A binder at this site has to cover small nonpolar patches while satisfying the polar groups scattered among them. The target is the UPF0235 protein Asuc_1977 from Actinobacillus succinogenes, and its surface here mixes alanine, proline and isoleucine with charged side chains and exposed backbone. Burying a polar group strips away its water, a cost that a well-placed hydrogen bond can repay.

Target sequence: MTAVEQTADGIRLRIMLQPKASKDAIIGLHDEELKISITAPPVDGAANAHLIKYLSKAFKVPKSAVQLEKGELNRHKQVFIPAPKIIPEAVRQLLDNP

Starting nanobody: EVQLVESGGGVVQPGGSLRLSCAASGFTLSDYSVYWYRQAAGIERELIASIFLSGRIKYVDSVKGRFTISRDNSENTMYLQMNSLRAEDTGLYYCAAFRMILLPSGGPALYWGQGTLVTVSS

This is the structural model for those sequences.
């Protein structure tokens, strides 16, 4: 399993989430996961909602399209993003250089 | 020219039914995953139904059991059958078709229709 996966229907991400950071950012590859920082506190509902909002903006999809597939209650998350309008540069670079 | 065109919207009473169509031209719809979205006034567009390229179908909970997404590849058309309609289903309904063209030379190809209005009112 890789940190970023191109599928026929969209992009799947295996995320290591870092809450309570100074900014929202896709940091890069960390232990075969995509490290993402968010400013939200490490309270599961708030962190998940903020991550969904961030990914919605980054891939230009509605928040409702962002699917949290695994990791509702921990920092290791699997997210599927169907029909993204764009692929963020940090993600595209990882897809290009697996 | 690539185009998706929705039709079948209209005014219906609560509990009623409508069938939306989305006809594709300029590309082969069977090569794409297909989606219906809706947008009520003042609200972010919502993904409500999907047929993934594998054939797997997914619905948002609010429409599950009431709406059915389908496609007819011989007519290059997708559909949304909407039953047991409620006032909260009122909105502009859009179809979309998506294909991931293999990276690094490719990327997402996403096409949208212009929308068809559904109004559920007594």
């Amino acid at each position: 399993m890789t940190a970023v996966e191109q599928t026929a229907d969209g992009i799947r991400l295996r995320i290591m989430l870092q809450p309570k950071a100074s900014k929202d950012a896709i940091i890069g590859l960390h232990d075969e996961e995509l490290k993402i920082s968010i400013t939200a506190p490490p309270v599961d509902g708030a962190a998940n909602a903020h991550l969904i909002k961030y990914l919605s903006k980054a891939f230009k999809v509605p928040k409702s399209a962002v699917q949290l597939e695994k990791g509702e209650l921990n920092r290791h998350k699997q997210v599927f993003i169907p029909a993204p309008k764009i692929i963020p540069e940090a993600v595209r670079q990882l897809l290009d250089n697996p | 020219e690539v185009q998706l065109v929705e039709s079948g919207g209209g005014v219906v009473q609560p509990g009623g039914s409508l069938r939306l169509s989305c006809a594709a031209s300029g590309f082969t719809l069977s090569d794409y995953s297909v989606y219906w979205y809706r947008q009520a006034a003042g609200i972010e567009r919502e993904l409500i139904a999907s047929i993934f390229l594998s054939g797997r179908i997914k619905y948002v909970d609010s429409v599950k059991g009431r709406f059915t997404i389908s496609r007819d590849n011989s007519e290059n058309t997708m559909y949304l059958q909407m039953n047991s309609l409620r006032a909260e289903d009122t909105g502009l309904y859009y179809c979309a078709a998506f294909r991931m063209i293999l990276l690094p030379s490719g990327g997402p190809a996403l096409y949208w229709g212009q929308g068809t209005l559904v109004t559920v009112s007594s």

All structures and changes in binding described here are predictions, not measurements. Numbering runs sequentially along each chain, without an antibody scheme.

At the start, the binder's S33, F52, L53 and F98 surround target D9, while binder Y35 lies against target P82 and A83. The long CDR3 loop reaches target Q6, I87 and the helix carrying R92, and framework residues meet target P62 through A65. Each step alters the reference, the best design so far, and is compared with it. Substitutions always refer to the binder.

## Step 1: F52R+P104H

With F52R+P104H, the modelled interface deteriorates sharply, and the starting design remains the reference. In the reference, F52 of CDR2 rests against target D9 and F80. P104 of CDR3 touches target D96 and hydrogen-bonds through its backbone to target R92. Arginine might seem a natural partner for D9, but it removes a ring that suits F80. The variant has no reliable pose, so neither substitution can be singled out.

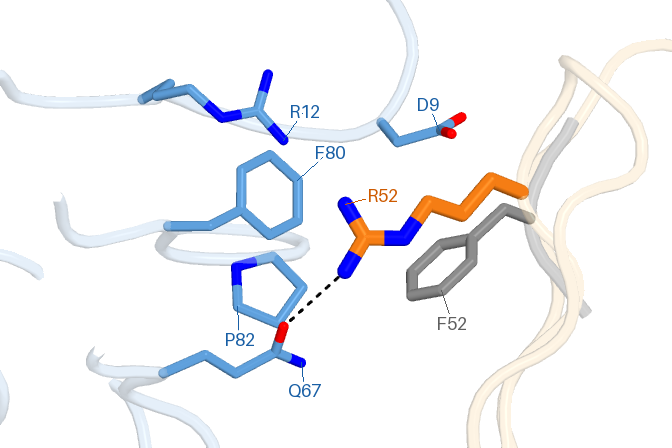
F52R near target D9, Q67 and F80, with the old side chain gray, the new one orange and target residues blue. Dashes in these pictures mark polar contacts in a single prediction; the description keeps to bonds found in a majority of the models.

## Step 2: Y35R+R99Y+P108T

Y35R+R99Y+P108T makes the modelled interaction much weaker and is discarded. Y35 in CDR1 normally covers target P82 and A83, while in CDR3, R99 grazes target A8 and P108 leans on target I87. Aromatic rings stack well against proline, so losing Y35 is a plausible cost. The new arrangement is too uncertain to confirm this or clear the other substitutions.

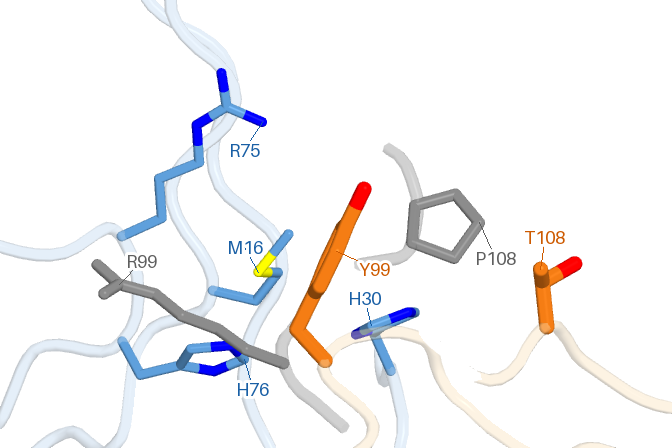
R99Y and P108T with target M16, H30, R75 and H76, the old binder superimposed on the new pose.

## Step 3: R99K+M100S+P104R

After R99K+M100S+P104R, the modelled interaction is about as strong as before, and the reference stands. Within CDR3, M100 lies against target Q6, A8, G10, I11 and I87. The smaller serine gives up much of that surface but hydrogen-bonds to target Q6 and the T7 backbone. R104 stretches along target Q6, I87 and L95 and forms a salt bridge with D96, while K99 has no lasting partner. Elsewhere, binder L103 shifts its contacts and binder S33 loses its hydrogen bond to target D9. Gains and losses appear to cancel.

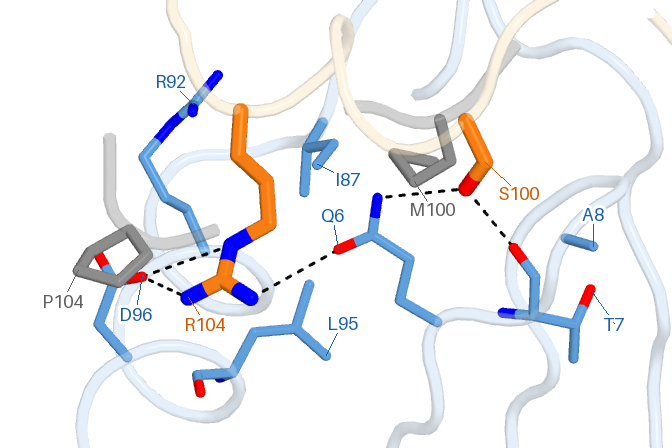
M100S and P104R among target Q6, T7, A8, I87, L95 and D96.

## Step 4: F98Y+L103Q+L110Y

F98Y+L103Q+L110Y causes a large deterioration of the modelled interface and is not kept. These CDR3 positions all supply nonpolar contact in the reference: F98 with target D9, G10, A83 and P84, L103 with target Q6 and L95, and L110 with target K85. Added polarity or bulk may disturb that fit, but without a dependable pose the cause stays unresolved.

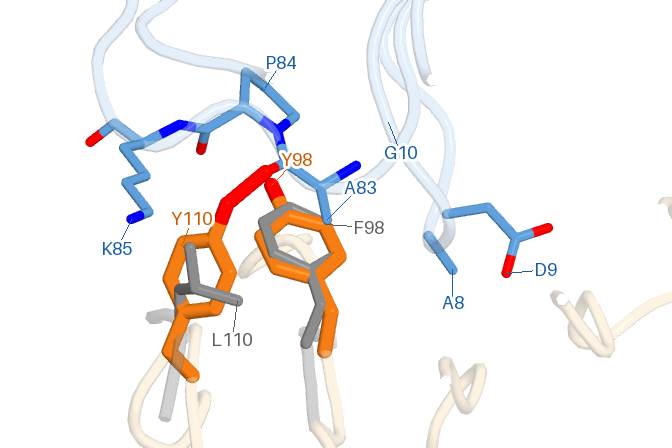
F98Y and L110Y beside target D9, G10, A83, P84 and K85.

## Step 5: L102N+G107E+P108H

With L102N+G107E+P108H, the modelled interface improves, and this design becomes the reference. In CDR3, H108 keeps proline's contact with target I87 and adds hydrogen bonds to the backbone of target P84 and K85. Histidine offers both a flat surface and hydrogen-bonding nitrogens, which suits a nonpolar patch bordered by exposed backbone.

L102 and G107 only brush the target, and their replacements make no steady contact. Binder G106 gains a backbone hydrogen bond to target Q6, while binder L103 leaves target L95. H108 is the most visible explanation, though its contribution is not isolated.

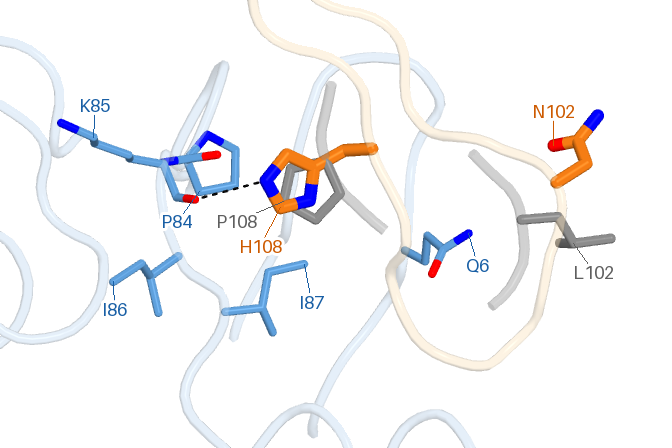
P108H and L102N with target Q6, P84, K85 and I87.

## Step 6: S33K+F98I+G106S

S33K+F98I+G106S leaves the modelled interaction far weaker, so the reference is unchanged. There, S33 of CDR1 hydrogen-bonds to target D9, F98 spans the target loops carrying D9 and P84, and the G106 backbone bonds to target Q6. Lysine complements aspartate in charge but may be too long for serine's place, and isoleucine lacks the broad face of a ring. Both are inferences, since the variant cannot be placed with confidence.

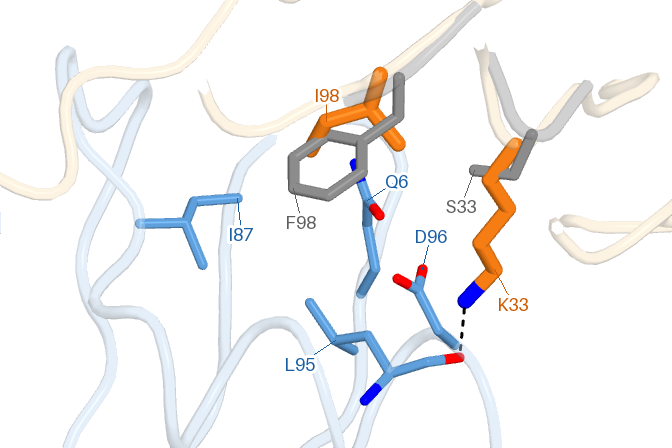
F98I and S33K with target Q6, I87, L95 and D96, the old binder superimposed on the new pose.

## Step 7: F52H+M100W+L110M

Under F52H+M100W+L110M, the modelled interface deteriorates greatly, and the set is dropped. Histidine is a more polar partner for target F80, tryptophan puts a rigid bulk where flexible M100 fits against target Q6, A8, G10 and I11, and methionine replaces the leucine beside target K85. Any of these could contribute, and no trustworthy pose emerges to distinguish them.

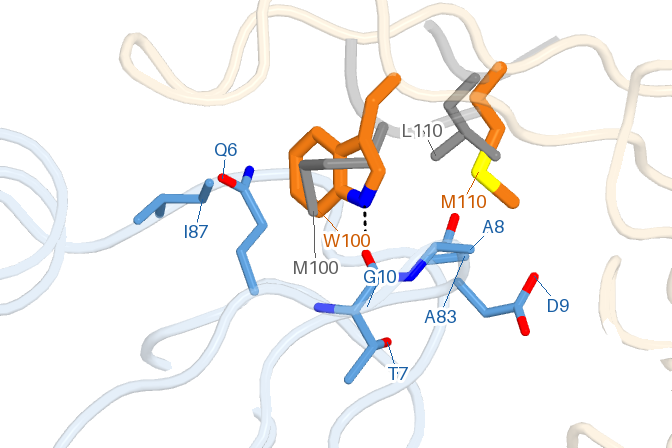
M100W and L110M near target Q6 through G10, A83 and I87.

## Step 8: S33N+K58H+M100L

S33N+K58H+M100L makes the modelled interaction much weaker and is not carried forward. The contacts at stake are S33's hydrogen bond to target D9, the contact of CDR2 residue K58 with target Q67, and M100's fit around target A8. Leucine is hydrophobic like methionine, but its branch demands a differently shaped space. The new contacts are uncertain, so shape is only one possible cause.

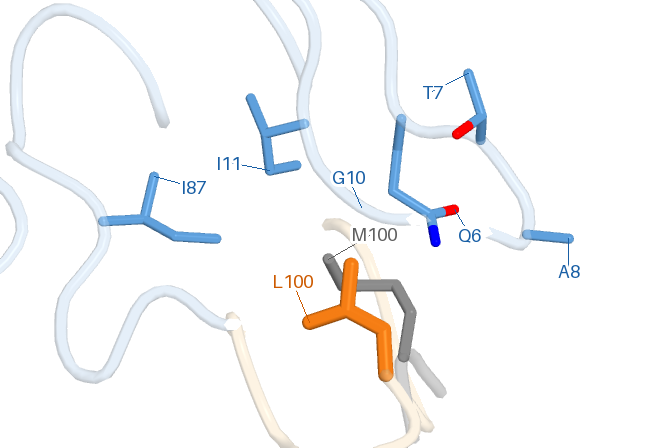
M100L among target Q6, A8, G10, I11 and I87.

## Step 9: K58Q

K58Q leaves the modelled interaction essentially unchanged, and the reference keeps its lysine. Glutamine turns a simple contact with target Q67 into a hydrogen bond. Meanwhile, binder M100 loses its backbone bond to target A8, and binder E44 no longer rests against target K63. Those losses may offset the gain, or the new bond may be worth little more than a bond to water.

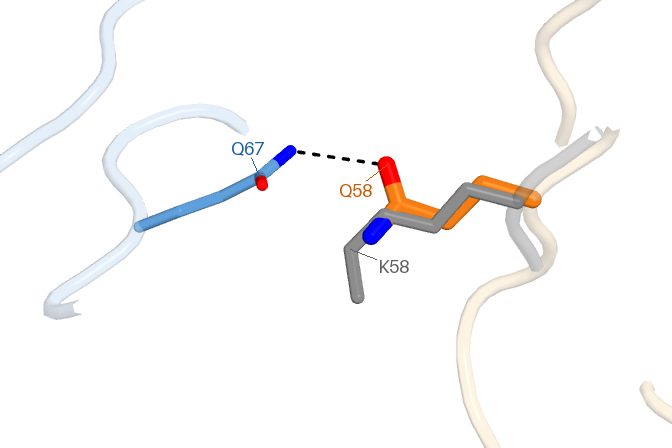
K58Q beside target Q67.

## Step 10: M100S+P104R

M100S+P104R brings no clear change in the strength of the modelled interaction and is not adopted. S100 keeps the backbone pairing with target A8 and trades contact with G10 and I11 for hydrogen bonds to Q6 and the T7 backbone. P104 has no steady partner in this reference, and R104 bonds to target D96 only backbone to backbone. Binder S33 and Y35 gain contacts with target D9, but binder H108 loses target I87. Again, polar gains seem to balance lost packing.

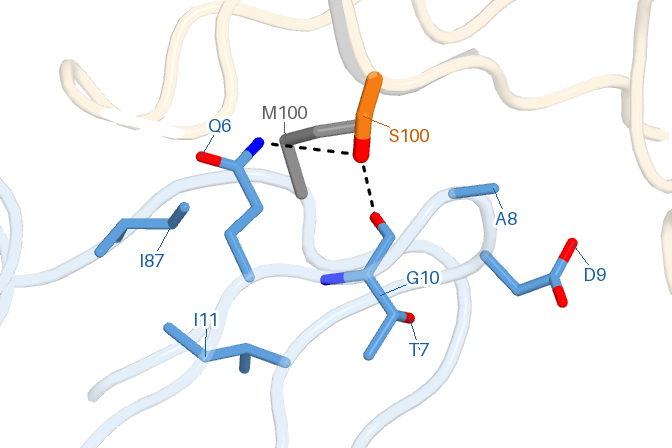
M100S with target Q6 through I11 and I87.

## Step 11: Y35H+F52H+K58S

With Y35H+F52H+K58S, the modelled interaction gets far weaker, and the reference holds. The rings covering target P82, A83, D9 and F80 become smaller and more polar, and serine may fall short of target Q67. No convincing pose results. As in steps 1, 2 and 7, the outcome is consistent with a need for larger aromatic faces at binder positions 35 and 52, although each comparison includes other substitutions.

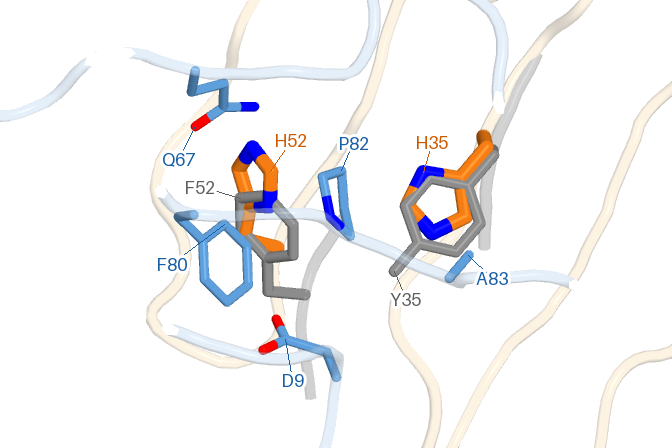
F52H and Y35H near target D9, Q67, F80, P82 and A83.

## Step 12: F52Y

F52Y makes the modelled interaction slightly weaker, so phenylalanine stays. Tyrosine preserves the contacts with target D9 and F80 and adds a hydrogen bond to target Q67, while binder E44 loses its packing against target K63. The hydroxyl may cost more to dehydrate than its bond returns. An extra hydrogen bond does not guarantee a predicted gain.

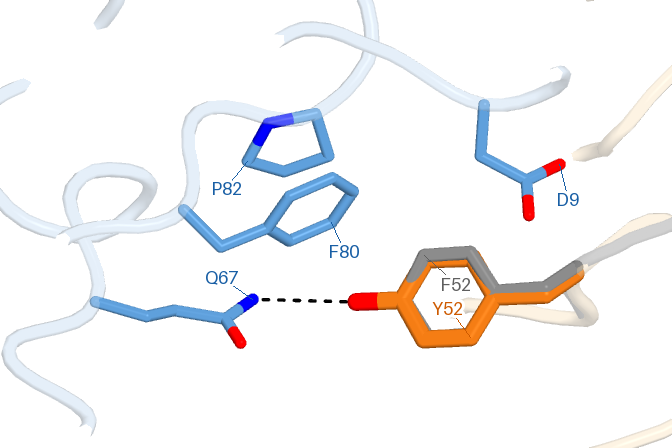
F52Y beside target D9, Q67, F80 and P82.

## Step 13: M100Q

With M100Q alone, the modelled interface deteriorates severely, and the substitution is rejected. Glutamine has roughly methionine's reach, but it would carry an amide into the space lined by target A8, G10 and I11. An unsatisfied polar group at that depth is a reasonable explanation, though no reliable pose shows it. Polarity alone cannot be the problem, because the shorter serine is tolerated and finds backbone partners nearby.

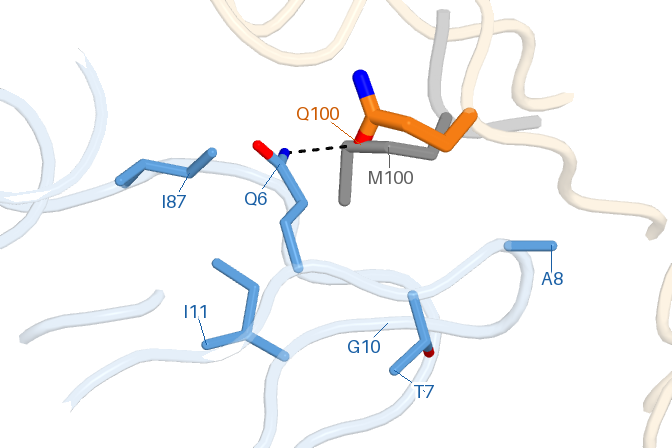
M100Q among target Q6, A8, G10, I11 and I87.

## Step 14: R99K+M100S

R99K+M100S improves the modelled interface slightly and becomes the reference. K99, like arginine, only skims target A8. S100 gives up methionine's contact with target G10 and I11 but stays against Q6 and A8, retains the backbone pairing with A8, and adds side-chain hydrogen bonds to the T7 and A8 backbone. The backbones of binder S105 and E107 also gain bonds to target Q6. A smaller residue may let CDR3 settle around Q6, although the credit belongs to the pair.

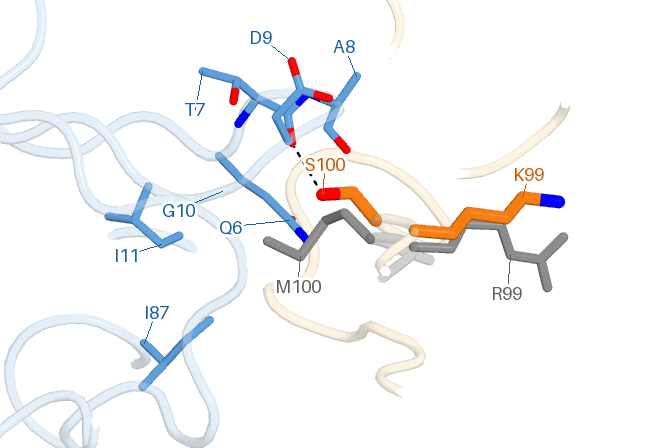
M100S and R99K with target Q6 through I11 and I87.

## Step 15: P104R

P104R leaves the modelled interaction about level, and proline is retained. P104 lightly touches target Q6 and L95, whereas R104 forms a backbone hydrogen bond with the backbone of target D96. The salt bridge of step 3 does not appear. Contacts with target D9 and Q67 are gained elsewhere, and binder S105 loses its bond to target Q6. Arginine's charge seems to add little here.

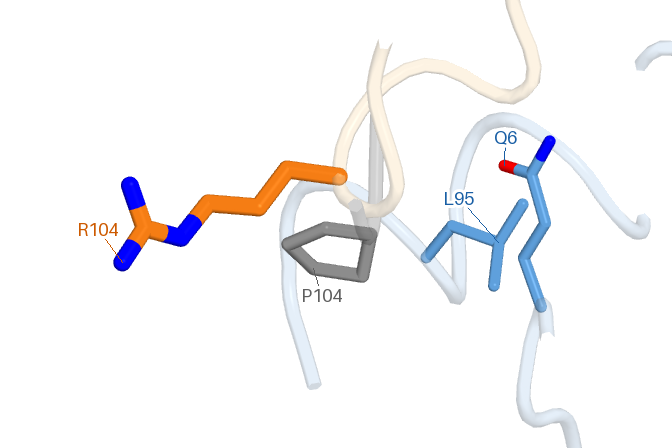
P104R near target Q6 and L95.

## Step 16: F98Y

With F98Y, the modelled interaction gets stronger, and the variant becomes the reference. Tyrosine lies against the same target residues as phenylalanine, D9, G10, A83 and P84, so the contacts do not explain the gain. The same substitution is part of the large loss in step 4, with different companions and a different reference. A poor combination therefore does not rule out each of its members.

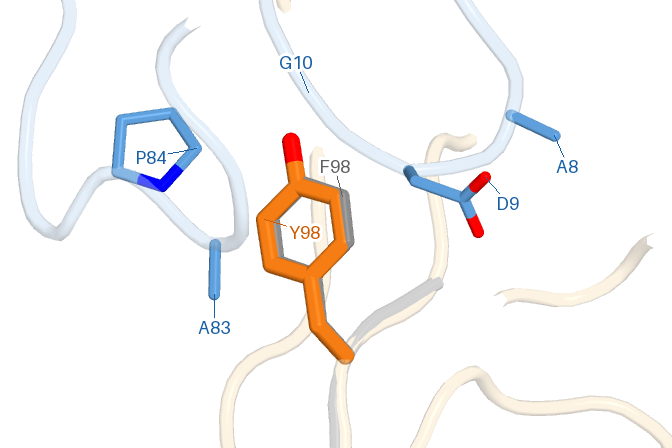
F98Y among target A8, D9, G10, A83 and P84.

## What the target wants

The best design is that of step 16, carrying F98Y+R99K+M100S+L102N+G107E+P108H, all in CDR3. Its modelled interaction is far stronger than that of the starting design, and its pose is confidently predicted.

Final sequence: EVQLVESGGGVVQPGGSLRLSCAASGFTLSDYSVYWYRQAAGIERELIASIFLSGRIKYVDSVKGRFTISRDNSENTMYLQMNSLRAEDTGLYYCAAYKSINLPSGEHALYWGQGTLVTVSS

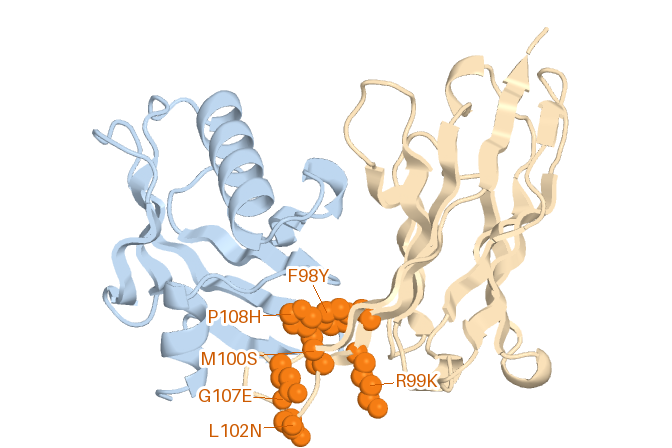
The final complex, with the target pale blue, the binder pale orange and side chains that differ from the start as orange spheres.

The predictions favor aromatic faces over the target's D9 loop and its stretch from F80 to P84: tyrosine at binder positions 35 and 98, and phenylalanine at 52, with the small S33 bonding to target D9. Along the target backbone, they favor serine at binder position 100, facing T7 and A8, and histidine at 108, facing P84 and K85, though both gains come with companion substitutions. Methionine at 100 does nearly as well.

The backbone of binder residues 105 to 107 engages target Q6 and R92, with binder L103 and L110 adding nonpolar contact. Framework residues Y37, E44 and L47 cover target P62 through A65, but no alternatives are tested there.

The predictions argue against glutamine at binder position 100 and, mildly, tyrosine at 52. On the weaker evidence of combined substitutions, they also discourage leucine or tryptophan at 100, arginine or histidine at 35 or 52, isoleucine at 98 and longer side chains at 33. Extra polar contacts from 58 or 104 bring no clear predicted benefit. The favored binder keeps its aromatic packing and places compact hydrogen-bonding groups where the target's backbone is within reach.